# Designing a Minibinder Against a Bacterial Ribosomal Protein

The target is the large ribosomal subunit protein uL10 from Bacteria.

Target sequence: MAKVEIKQPIVDEIKGYVADAKSAILVDYRGLTVEQDTALRKQLREAGVVYKVYKNTMLNRAFEGTDFAQLASHLEGPTAIAFGIEDATAPARILNNVAKTAPALEFKGGVVEGTYYDAEGVKLVANIPSREVLISNLLGSLQSPITNFARVLKQIAEKNEEVA

Starting binder, a 74-residue minibinder and the first baseline: SLEEEFKEILKELDETDEPIRKARERAEKEGSKEGNLEYLLLLIEELKKMAKKDLKYIPLFIAVVSAYEELISQ

Predicted structure:
Amino acid sequence: MAKVEIKQPIVDEIKGYVADAKSAILVDYRGLTVEQDTALRKQLREAGVVYKVYKNTMLNRAFEGTDFAQLASHLEGPTAIAFGIEDATAPARILNNVAKTAPALEFKGGVVEGTYYDAEGVKLVANIPSREVLISNLLGSLQSPITNFARVLKQIAEKNEEVA
Amino acid sequence: SLEEEFKEILKELDETDEPIRKARERAEKEGSKEGNLEYLLLLIEELKKMAKKDLKYIPLFIAVVSAYEELISQ
């Protein structure tokens, strides 16, 4: 009874993340030690990445009508999902770094800024710099007055991301 | 450098895609949010297709989407 009655609230929870997320990366987490899993969850949490294990049927239902529906073929077997809420590349970057020392962690696929990537494509995304760095390089590459408008936005973003 | 790679790709698009070039020129002339959004949307559409064929376009595609998202949040 409880499991049946809580299915819709779980789907609604996932839909909330789906509505806010710039990216979602699916991984197979089997074979991680408790220590590795704990360390992974800490790093993701510190980066503002939402990392959860959900049943595939609930993920599939929550993905309907969204760009994340492109992940449907990967919704088999144990599945964990990492949502990038503020930085689209952060989930892939952190997961890829952890996989270097925890090889049981395997990518299934991902959607980043509306575009699907298979496991190899996610590894390429993991090497892409942060949102702020990407915007900074884009602004420096433009040749027009649009550059000055976008530079104001960049300065605001850099001011809000102070490093000790 | 990433900036030089972006410059090279943006120049290529400006030279080979008249709708993108015209949108950039309009954005420059008007200096408006609407003009900037139009230009970025055309870049997103074309870069999305190019990135599926060649991975070198992925960083610029994500950069342009990110800039678009920042601009619409204003």
């Amino acid at each position: 009874m409880a499991k049946v009655e809580i299915k819709q609230p779980i789907v609604d929870e996932i839909k909330g993340y789906v509505a806010d997320a710039k990216s979602a990366i699916l991984v197979d987490y089997r074979g991680l030690t408790v220590e590795q899993d704990t360390a992974l969850r800490k790093q993701l949490r510190e980066a503002g990445v939402v990392y959860k294990v959900y049943k595939n049927t609930m993920l599939n239902r929550a993905f309907e009508g969204t760009d994340f529906a492109q992940l449907a073929s990967h919704l088999e077997g144990p599945t964990a999902i990492a949502f990038g809420i503020e930085d689209a590349t952060a989930p892939a970057r952190i997961l890829n770094n952890v996989a270097k020392t925890a090889p049981a962690l395997e990518f299934k696929g991902g959607v980043v800024e509306g575009t699907y990537y298979d496991a190899e494509g996610v590894k390429l995304v993991a090497n892409i710099p942060s949102r702020e760095v990407l915007i900074s390089n884009l602004l420096g590459s433009l040749q027009s007055p649009i550059t000055n408008f976008a530079r104001v936005l960049k300065q605001i973003a850099e001011k809000n991301e102070e490093v000790a | 450098s990433l900036e030089e790679e972006f410059k090279e790709i943006l120049k290529e698009l400006d030279e080979t895609d008249e709708p993108i070039r015209k949108a950039r020129e309009r954005a420059e002339k008007e200096g408006s949010k609407e003009g900037n959004l139009e230009y970025l949307l055309l870049l997103i559409e074309e870069l999305k297709k190019m990135a599926k064929k060649d991975l070198k376009y992925i960083p610029l595609f994500i950069a342009v989407v990110s800039a678009y998202e920042e601009l619409i949040s204003q």

Every structure below was modelled, and every statement about binding is a prediction computed from the modelled interface, not a measurement.

## 1. N36Y and L55I

When N36Y and L55I were introduced together into the baseline, predicted binding to the target held steady, so neither was kept. Position 36 is on the binder's helix 3, where Asn36 had packed against the target's Ile146; Tyr36 packed against Phe149 instead. On helix 4, Ile55 kept Leu55's contact with Leu124, as expected from two hydrophobic side chains of similar size. Elsewhere, the binder's Leu10 lost its contact with Ser141, and Glu69 lost its salt bridge with Lys22. Those losses may have offset any benefit from the new aromatic contact.

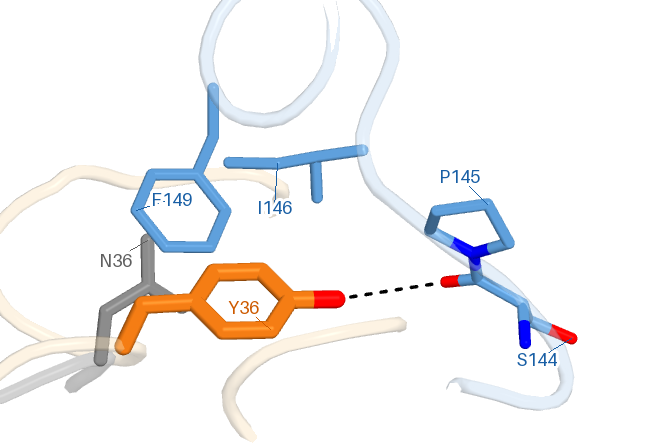
Close-up of N36Y, with the old side chain in gray, the new one in orange and the target's Ser144, Pro145, Ile146 and Phe149 in blue. These views use one predicted model apiece and draw its polar contacts as dashes; the text goes by what most predictions agree on, which may be fewer bonds.

## 2. I62L and S66G

Relative to the baseline, I62L plus S66G made the predicted interaction with the target neither stronger nor weaker, and the baseline stayed as it was. Both positions are on helix 4. Ile62 had packed on the target's Thr89 and Leu134; Leu62 kept Leu134, gave up Thr89 and reached Glu113 and Ile128. Ser66 had packed on Arg131 and Ile135 while its backbone hydrogen-bonded to Arg131. Gly66 kept only the backbone bond, which is reasonable because glycine has no side chain to pack.

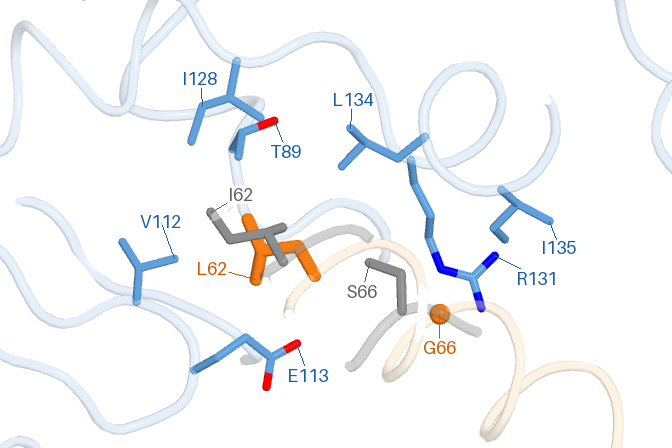
Close-up of I62L and S66G, with the target's Thr89, Val112, Glu113, Ile128, Arg131, Leu134 and Ile135.

## 3. A67G and E70M

Introduced into the baseline, A67G and E70M produced a predicted loss in binding to the target, and both were dropped. They too lie on helix 4. Residue 67 only grazed the target before and after the change. At position 70, Glu70 had formed a salt bridge with the target's Arg131 and packed on Ile135; Met70 kept the packing but not the salt bridge. Losing a charge opposite an arginine probably contributed, although A67G was not tested separately.

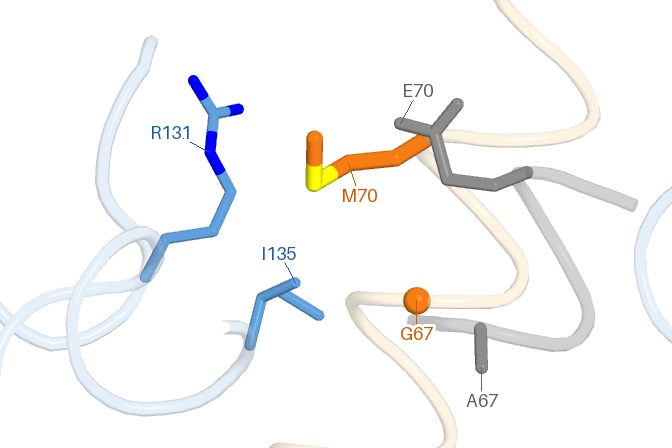
Close-up of E70M and A67G, with the old binder laid onto the new pose and the target's Arg131 and Ile135 shown.

## 4. E28R and E69Y

For E28R and E69Y, the predicted outcome was a large loss of affinity, and the baseline was unchanged. Glu28, on helix 2, had made only slight contact with the target's Ser144. Glu69, on helix 4, had bridged two positive target residues, Lys22 and Arg131, despite lying near the negative Glu113. The variant gave no pose reliable enough to show what replaced these contacts. Tyrosine carries no negative charge to pair with Lys22 and Arg131, a likely part of the problem, but the two replacements cannot be separated.

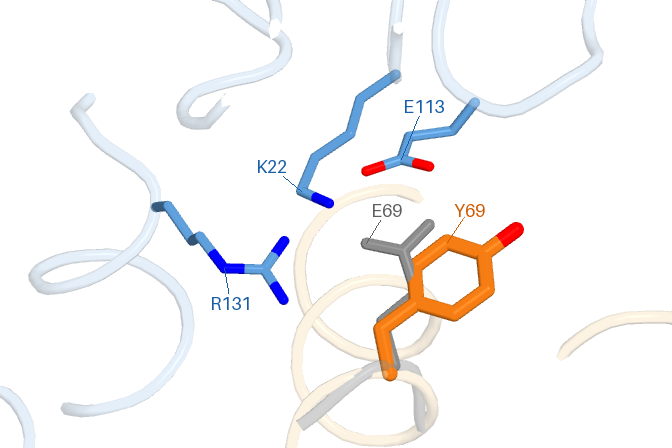
Close-up of E69Y, with the variant laid onto the earlier design's pose and the target's Lys22, Glu113 and Arg131 shown.

## 5. N36W and S66N

As for N36W and S66N, the binder ended up with worse predicted binding, and neither replacement was carried forward. On helix 3, Trp36 lost Asn36's packing on the target's Ile146 and just brushed Pro145. On helix 4, Asn66 kept the backbone hydrogen bond to Arg131 and the packing on Arg131 and Ile135, while its side chain added another hydrogen bond to Arg131. The extra polar contact did not rescue the variant; poor placement of the large tryptophan may be one reason.

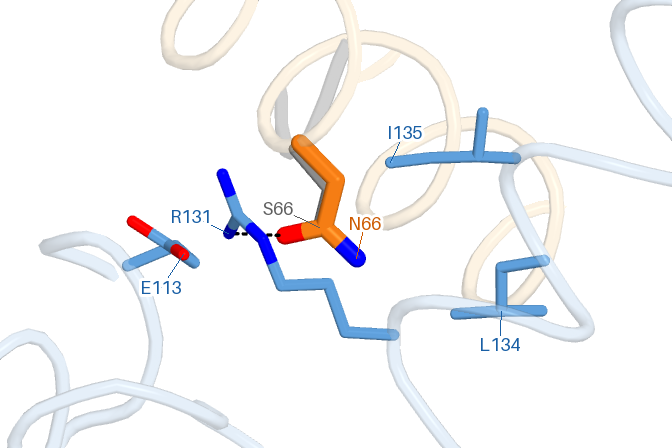
Close-up of S66N, with the target's Glu113, Arg131, Leu134 and Ile135.

## 6. E3N and N36W

Our model estimated that E3N and N36W did not change binding, so the baseline stood. On helix 1, Glu3 had made a backbone hydrogen bond to the target's Asn137 and packed on Gly140 and Ser141. Asn3 formed a fuller set of hydrogen bonds, through both backbone and side chain, with those same three residues. Trp36 this time packed on Leu142 and Phe149, unlike its pose in the previous variant. Asparagine suits this polar patch, but the added bonds brought no predicted gain.

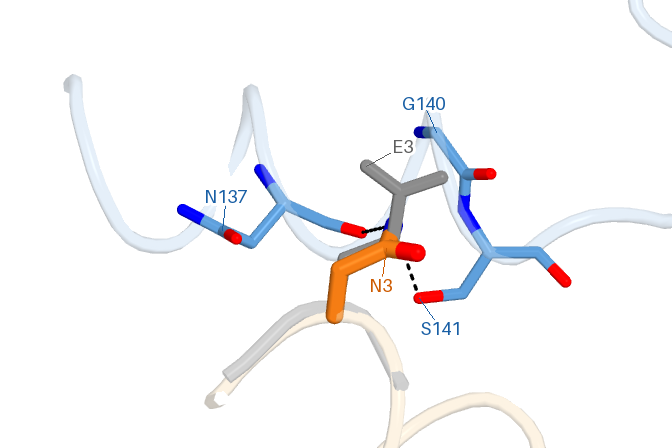
Close-up of E3N, with the target's Asn137, Gly140 and Ser141.

## 7. K7R and S66G

When K7R and S66G were introduced into the baseline, predicted binding to the target improved, and both became part of the new baseline. On helix 1, Arg7 kept both the positive charge of Lys7 and its packing on the target's Ser141. On helix 4, Gly66 again kept the backbone hydrogen bond to Arg131 without the side-chain packing. The binder's Glu69 no longer sat close to the like-charged Glu113, which may have helped. S66G had been level alongside I62L, and K7R was not tested alone, so the credit remains shared.

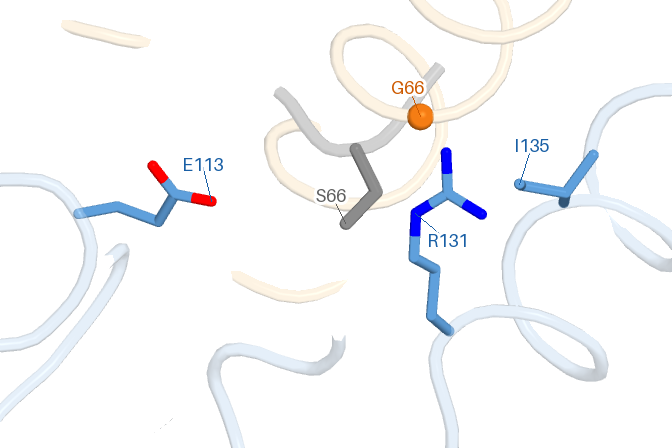
Close-up of S66G, with the target's Glu113, Arg131 and Ile135.

## 8. I62L and V65K

Relative to the baseline, I62L with V65K made the predicted interaction with the target stronger, and both were carried forward. On helix 4, Ile62 had packed on the target's Leu134; Leu62 kept that contact and added Glu113. Val65 had no steady target contact in this baseline, whereas Lys65 packed on Glu113 and formed a salt bridge with it. Opposite charges make the lysine a plausible source of the gain, though the pair was not split.

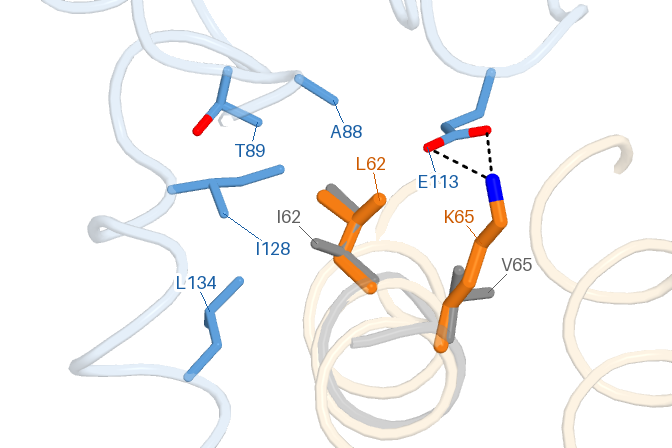
Close-up of I62L and V65K, with the target's Ala88, Thr89, Glu113, Ile128 and Leu134.

## 9. E3P and N36Y

Introduced into the baseline, E3P and N36Y produced no net change in predicted binding to the target, and neither was kept. On helix 1, Glu3's backbone hydrogen bond to the target's Asn137 disappeared, while Pro3 packed on Asn137 and Ser141. Proline lacks the backbone hydrogen needed to donate such a bond, which may explain the loss. On helix 3, Tyr36 packed on Phe149, where Asn36 had only skimmed Ile146 and Asn148. The binder's Arg7 also gained a side-chain hydrogen bond to the backbone of Ser141, so gains and losses may have balanced.

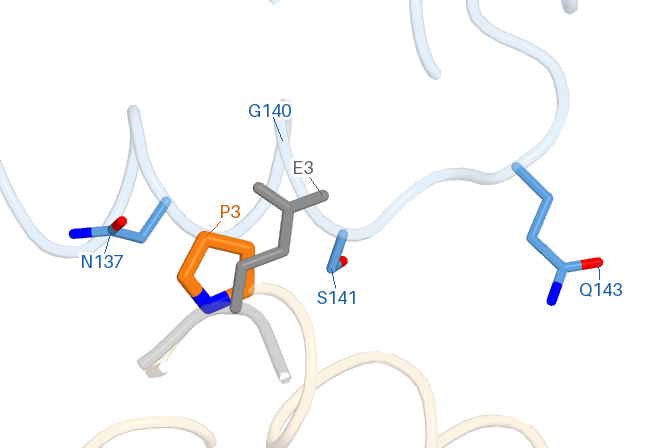
Close-up of E3P, with the target's Asn137, Gly140, Ser141 and Gln143.

## 10. L62A and E69L

For L62A and E69L, the predicted outcome was a large loss of affinity, and the baseline did not change. Both sit on helix 4. Leu62 had packed on the target's Glu113 and Leu134, and Glu69 had formed salt bridges with Lys22 and Arg131. No dependable pose emerged for the variant. Alanine offers less hydrophobic surface and leucine no charge, so both replacements plausibly hurt, in unknown proportions.

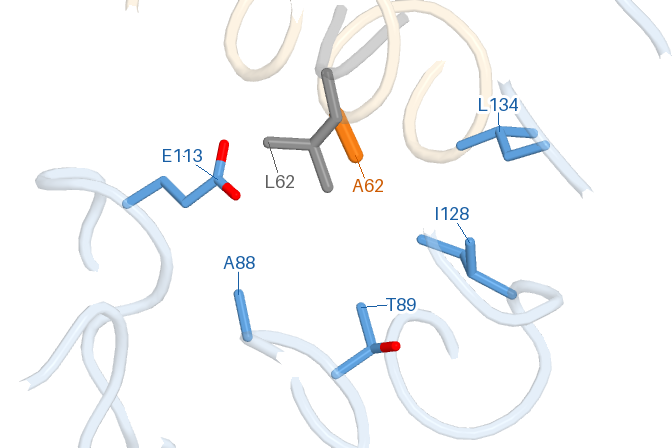
Close-up of L62A, with the target's Ala88, Thr89, Glu113, Ile128 and Leu134.

## 11. N36V and L62W

As for N36V and L62W, the binder ended up with far worse predicted binding, and both were discarded. On helix 3, Val36 packed on the target's Phe149. On helix 4, Trp62 touched more of the target than Leu62 had: Thr89, Val112, Val125, Ile128 and Leu134. Yet the binder's Lys65 lost its packing and salt bridge with Glu113, and Phe61 also left Glu113. The bulky tryptophan may have cost more at neighboring positions than it gained at its own.

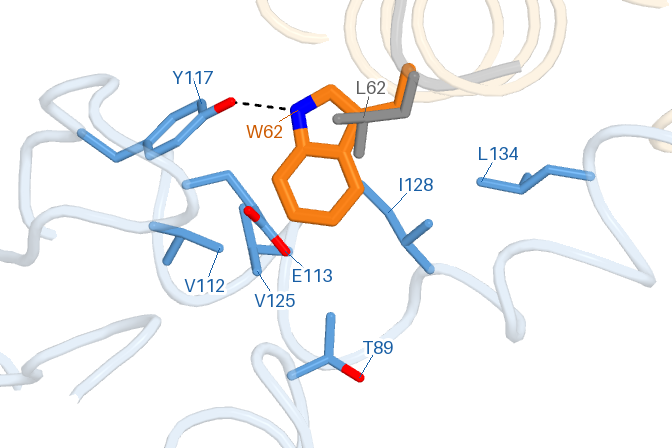
Close-up of L62W, with the target's Thr89, Val112, Glu113, Tyr117, Val125, Ile128 and Leu134.

## 12. V64I and G66F

Our model estimated that V64I and G66F greatly diminished binding, so the baseline was retained. On helix 4, Ile64 kept Val64's packing on the target's Leu138. Phe66 packed on Glu113, Arg131, Leu134 and Ile135, but the backbone hydrogen bond that Gly66 had made to Arg131 was gone, as was Leu62's contact with Leu134. A large ring probably does not fit well where glycine had been, even though it found many neighbors.

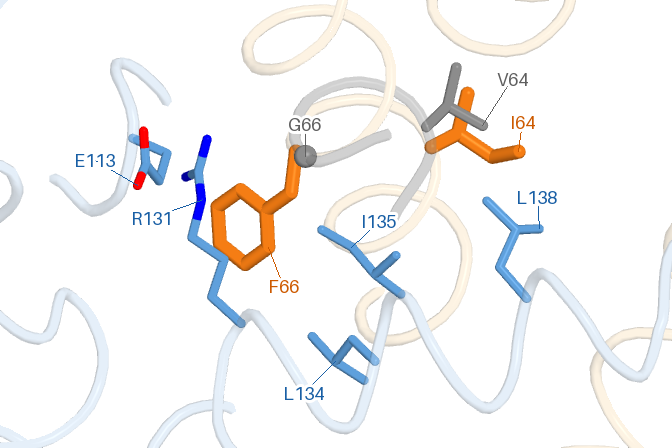
Close-up of G66F and V64I, with the target's Glu113, Arg131, Leu134, Ile135 and Leu138.

## 13. N36Y and I58L

When N36Y and I58L were introduced into the baseline, predicted binding to the target improved, and both were carried forward. On helix 3, Tyr36 packed on the target's Ile146 and Phe149, a firmer hold than Asn36's slight contacts. On helix 4, Leu58 kept Ile58's packing on Ile128 but lost Tyr117. Tyrosine's aromatic ring suits a hydrophobic patch, yet N36Y had twice been level with other partners, so the gain cannot be assigned to it alone.

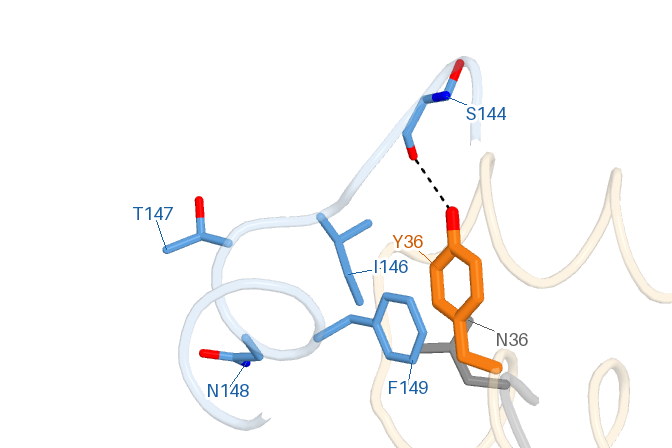
Close-up of N36Y, with the target's Ser144, Ile146, Thr147, Asn148 and Phe149.

## 14. A63L and K65L

Relative to the baseline, A63L with K65L made the predicted interaction with the target much weaker, and neither was kept. On helix 4, Ala63 had packed on the target's Leu134 and Leu138, while Lys65 had packed on and formed a salt bridge with Glu113. The variant's pose was too uncertain to interpret. Leucine cannot pair with Glu113's charge, and it is bulkier than alanine at position 63; either change could have contributed.

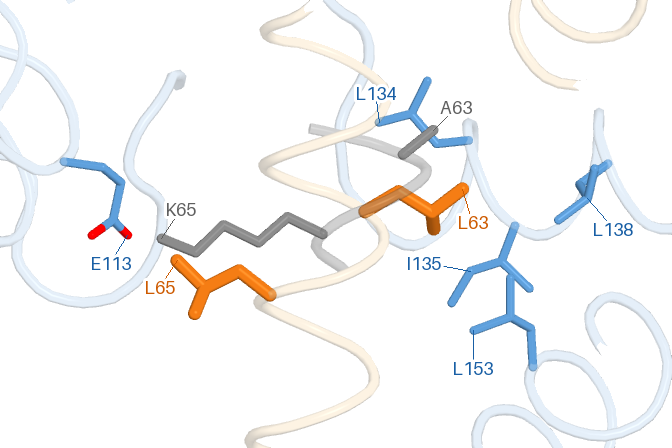
Close-up of A63L and K65L, with the target's Glu113, Leu134, Ile135, Leu138 and Leu153.

## 15. Y36Q and V64A

Introduced into the baseline, Y36Q and V64A produced no net change in predicted binding to the target, and the baseline stayed. On helix 3, Gln36 kept Tyr36's packing on the target's Ile146 and Phe149 and added a hydrogen bond to Asn148. On helix 4, the smaller Ala64 left only a trace of Val64's contact with Leu138. The binder's Glu3 also gained a backbone hydrogen bond to Ser141. New polar contacts may have compensated for the lost hydrophobic one.

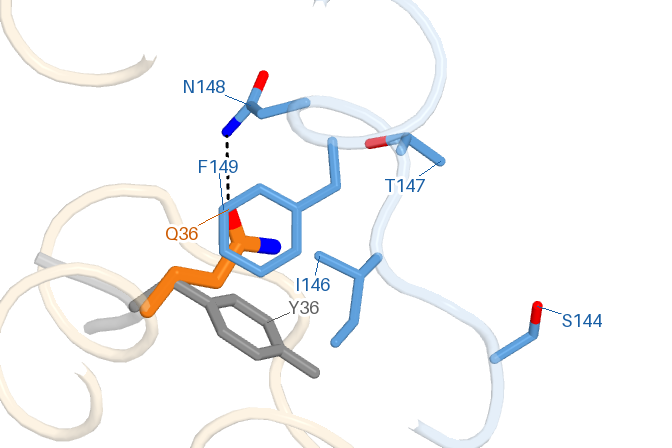
Close-up of Y36Q, with the target's Ser144, Ile146, Thr147, Asn148 and Phe149.

## 16. Y36L and K48R

For Y36L and K48R, the predicted outcome was no change in affinity, and neither was adopted. Both positions are on helix 3. Leu36 gave up Tyr36's packing on the target's Phe149 and barely met Ile146. Arg48, with the same charge as Lys48, stayed at the edge of Glu113. The binder's Lys65 also came close to the like-charged Lys22. These contacts look slightly poorer, and they do not explain why the prediction held level.

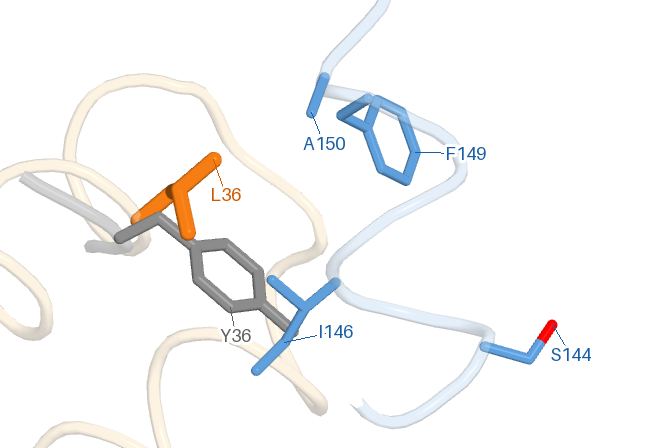
Close-up of Y36L, with the target's Ser144, Ile146, Phe149 and Ala150.

## The best design

The best design was the variant from section 13, carrying K7R, N36Y, I58L, I62L, V65K and S66G. Its predicted binding was far better than that of the starting design, with a confidently modelled interface.

Final binder sequence: SLEEEFREILKELDETDEPIRKARERAEKEGSKEGYLEYLLLLIEELKKMAKKDLKYLPLFLAVKGAYEELISQ

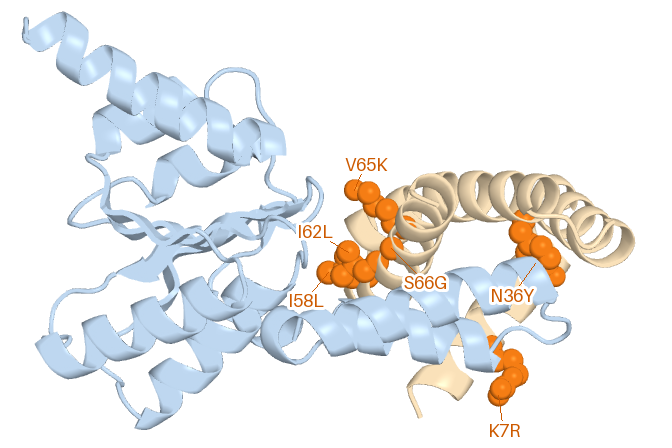
The whole final complex, with the target in pale blue, the binder in pale orange and the side chains that differ from the start as orange spheres.

## What this target wants from a binder

The predictions favor a helix 4 that combines hydrophobic packing with well-placed charge. Position 62 favors a mid-sized hydrophobic residue, leucine or isoleucine, against the target's Leu134; variants with alanine or tryptophan there fell sharply, though each had a partner. Position 65 favors lysine opposite Glu113. Positions 69 and 70 favor glutamate near Arg131, with Glu69 also reaching Lys22; every variant that removed one of these acids was predicted to be worse, again always with a second replacement.

Position 66 favors a small residue that preserves the backbone hydrogen bond to Arg131. Glycine appeared in a level variant and an improved one, while phenylalanine appeared in a steep decline. Ala63 is best left small on present evidence, though that rests on one paired test.

Helices 1 and 3 look more forgiving. Position 3 tolerated asparagine and proline, and arginine at position 7 keeps a positive charge near Ser141. Position 36 can meet Ile146 and Phe149 through tyrosine, but glutamine and leucine were predicted to do about as well in their pairs.

What to avoid is losing charge opposite Glu113, Lys22 or Arg131, and forcing large aromatic rings into positions 62 or 66. More contacts did not guarantee better predicted binding: both of those aromatic replacements touched more of the target, and both variants fared far worse.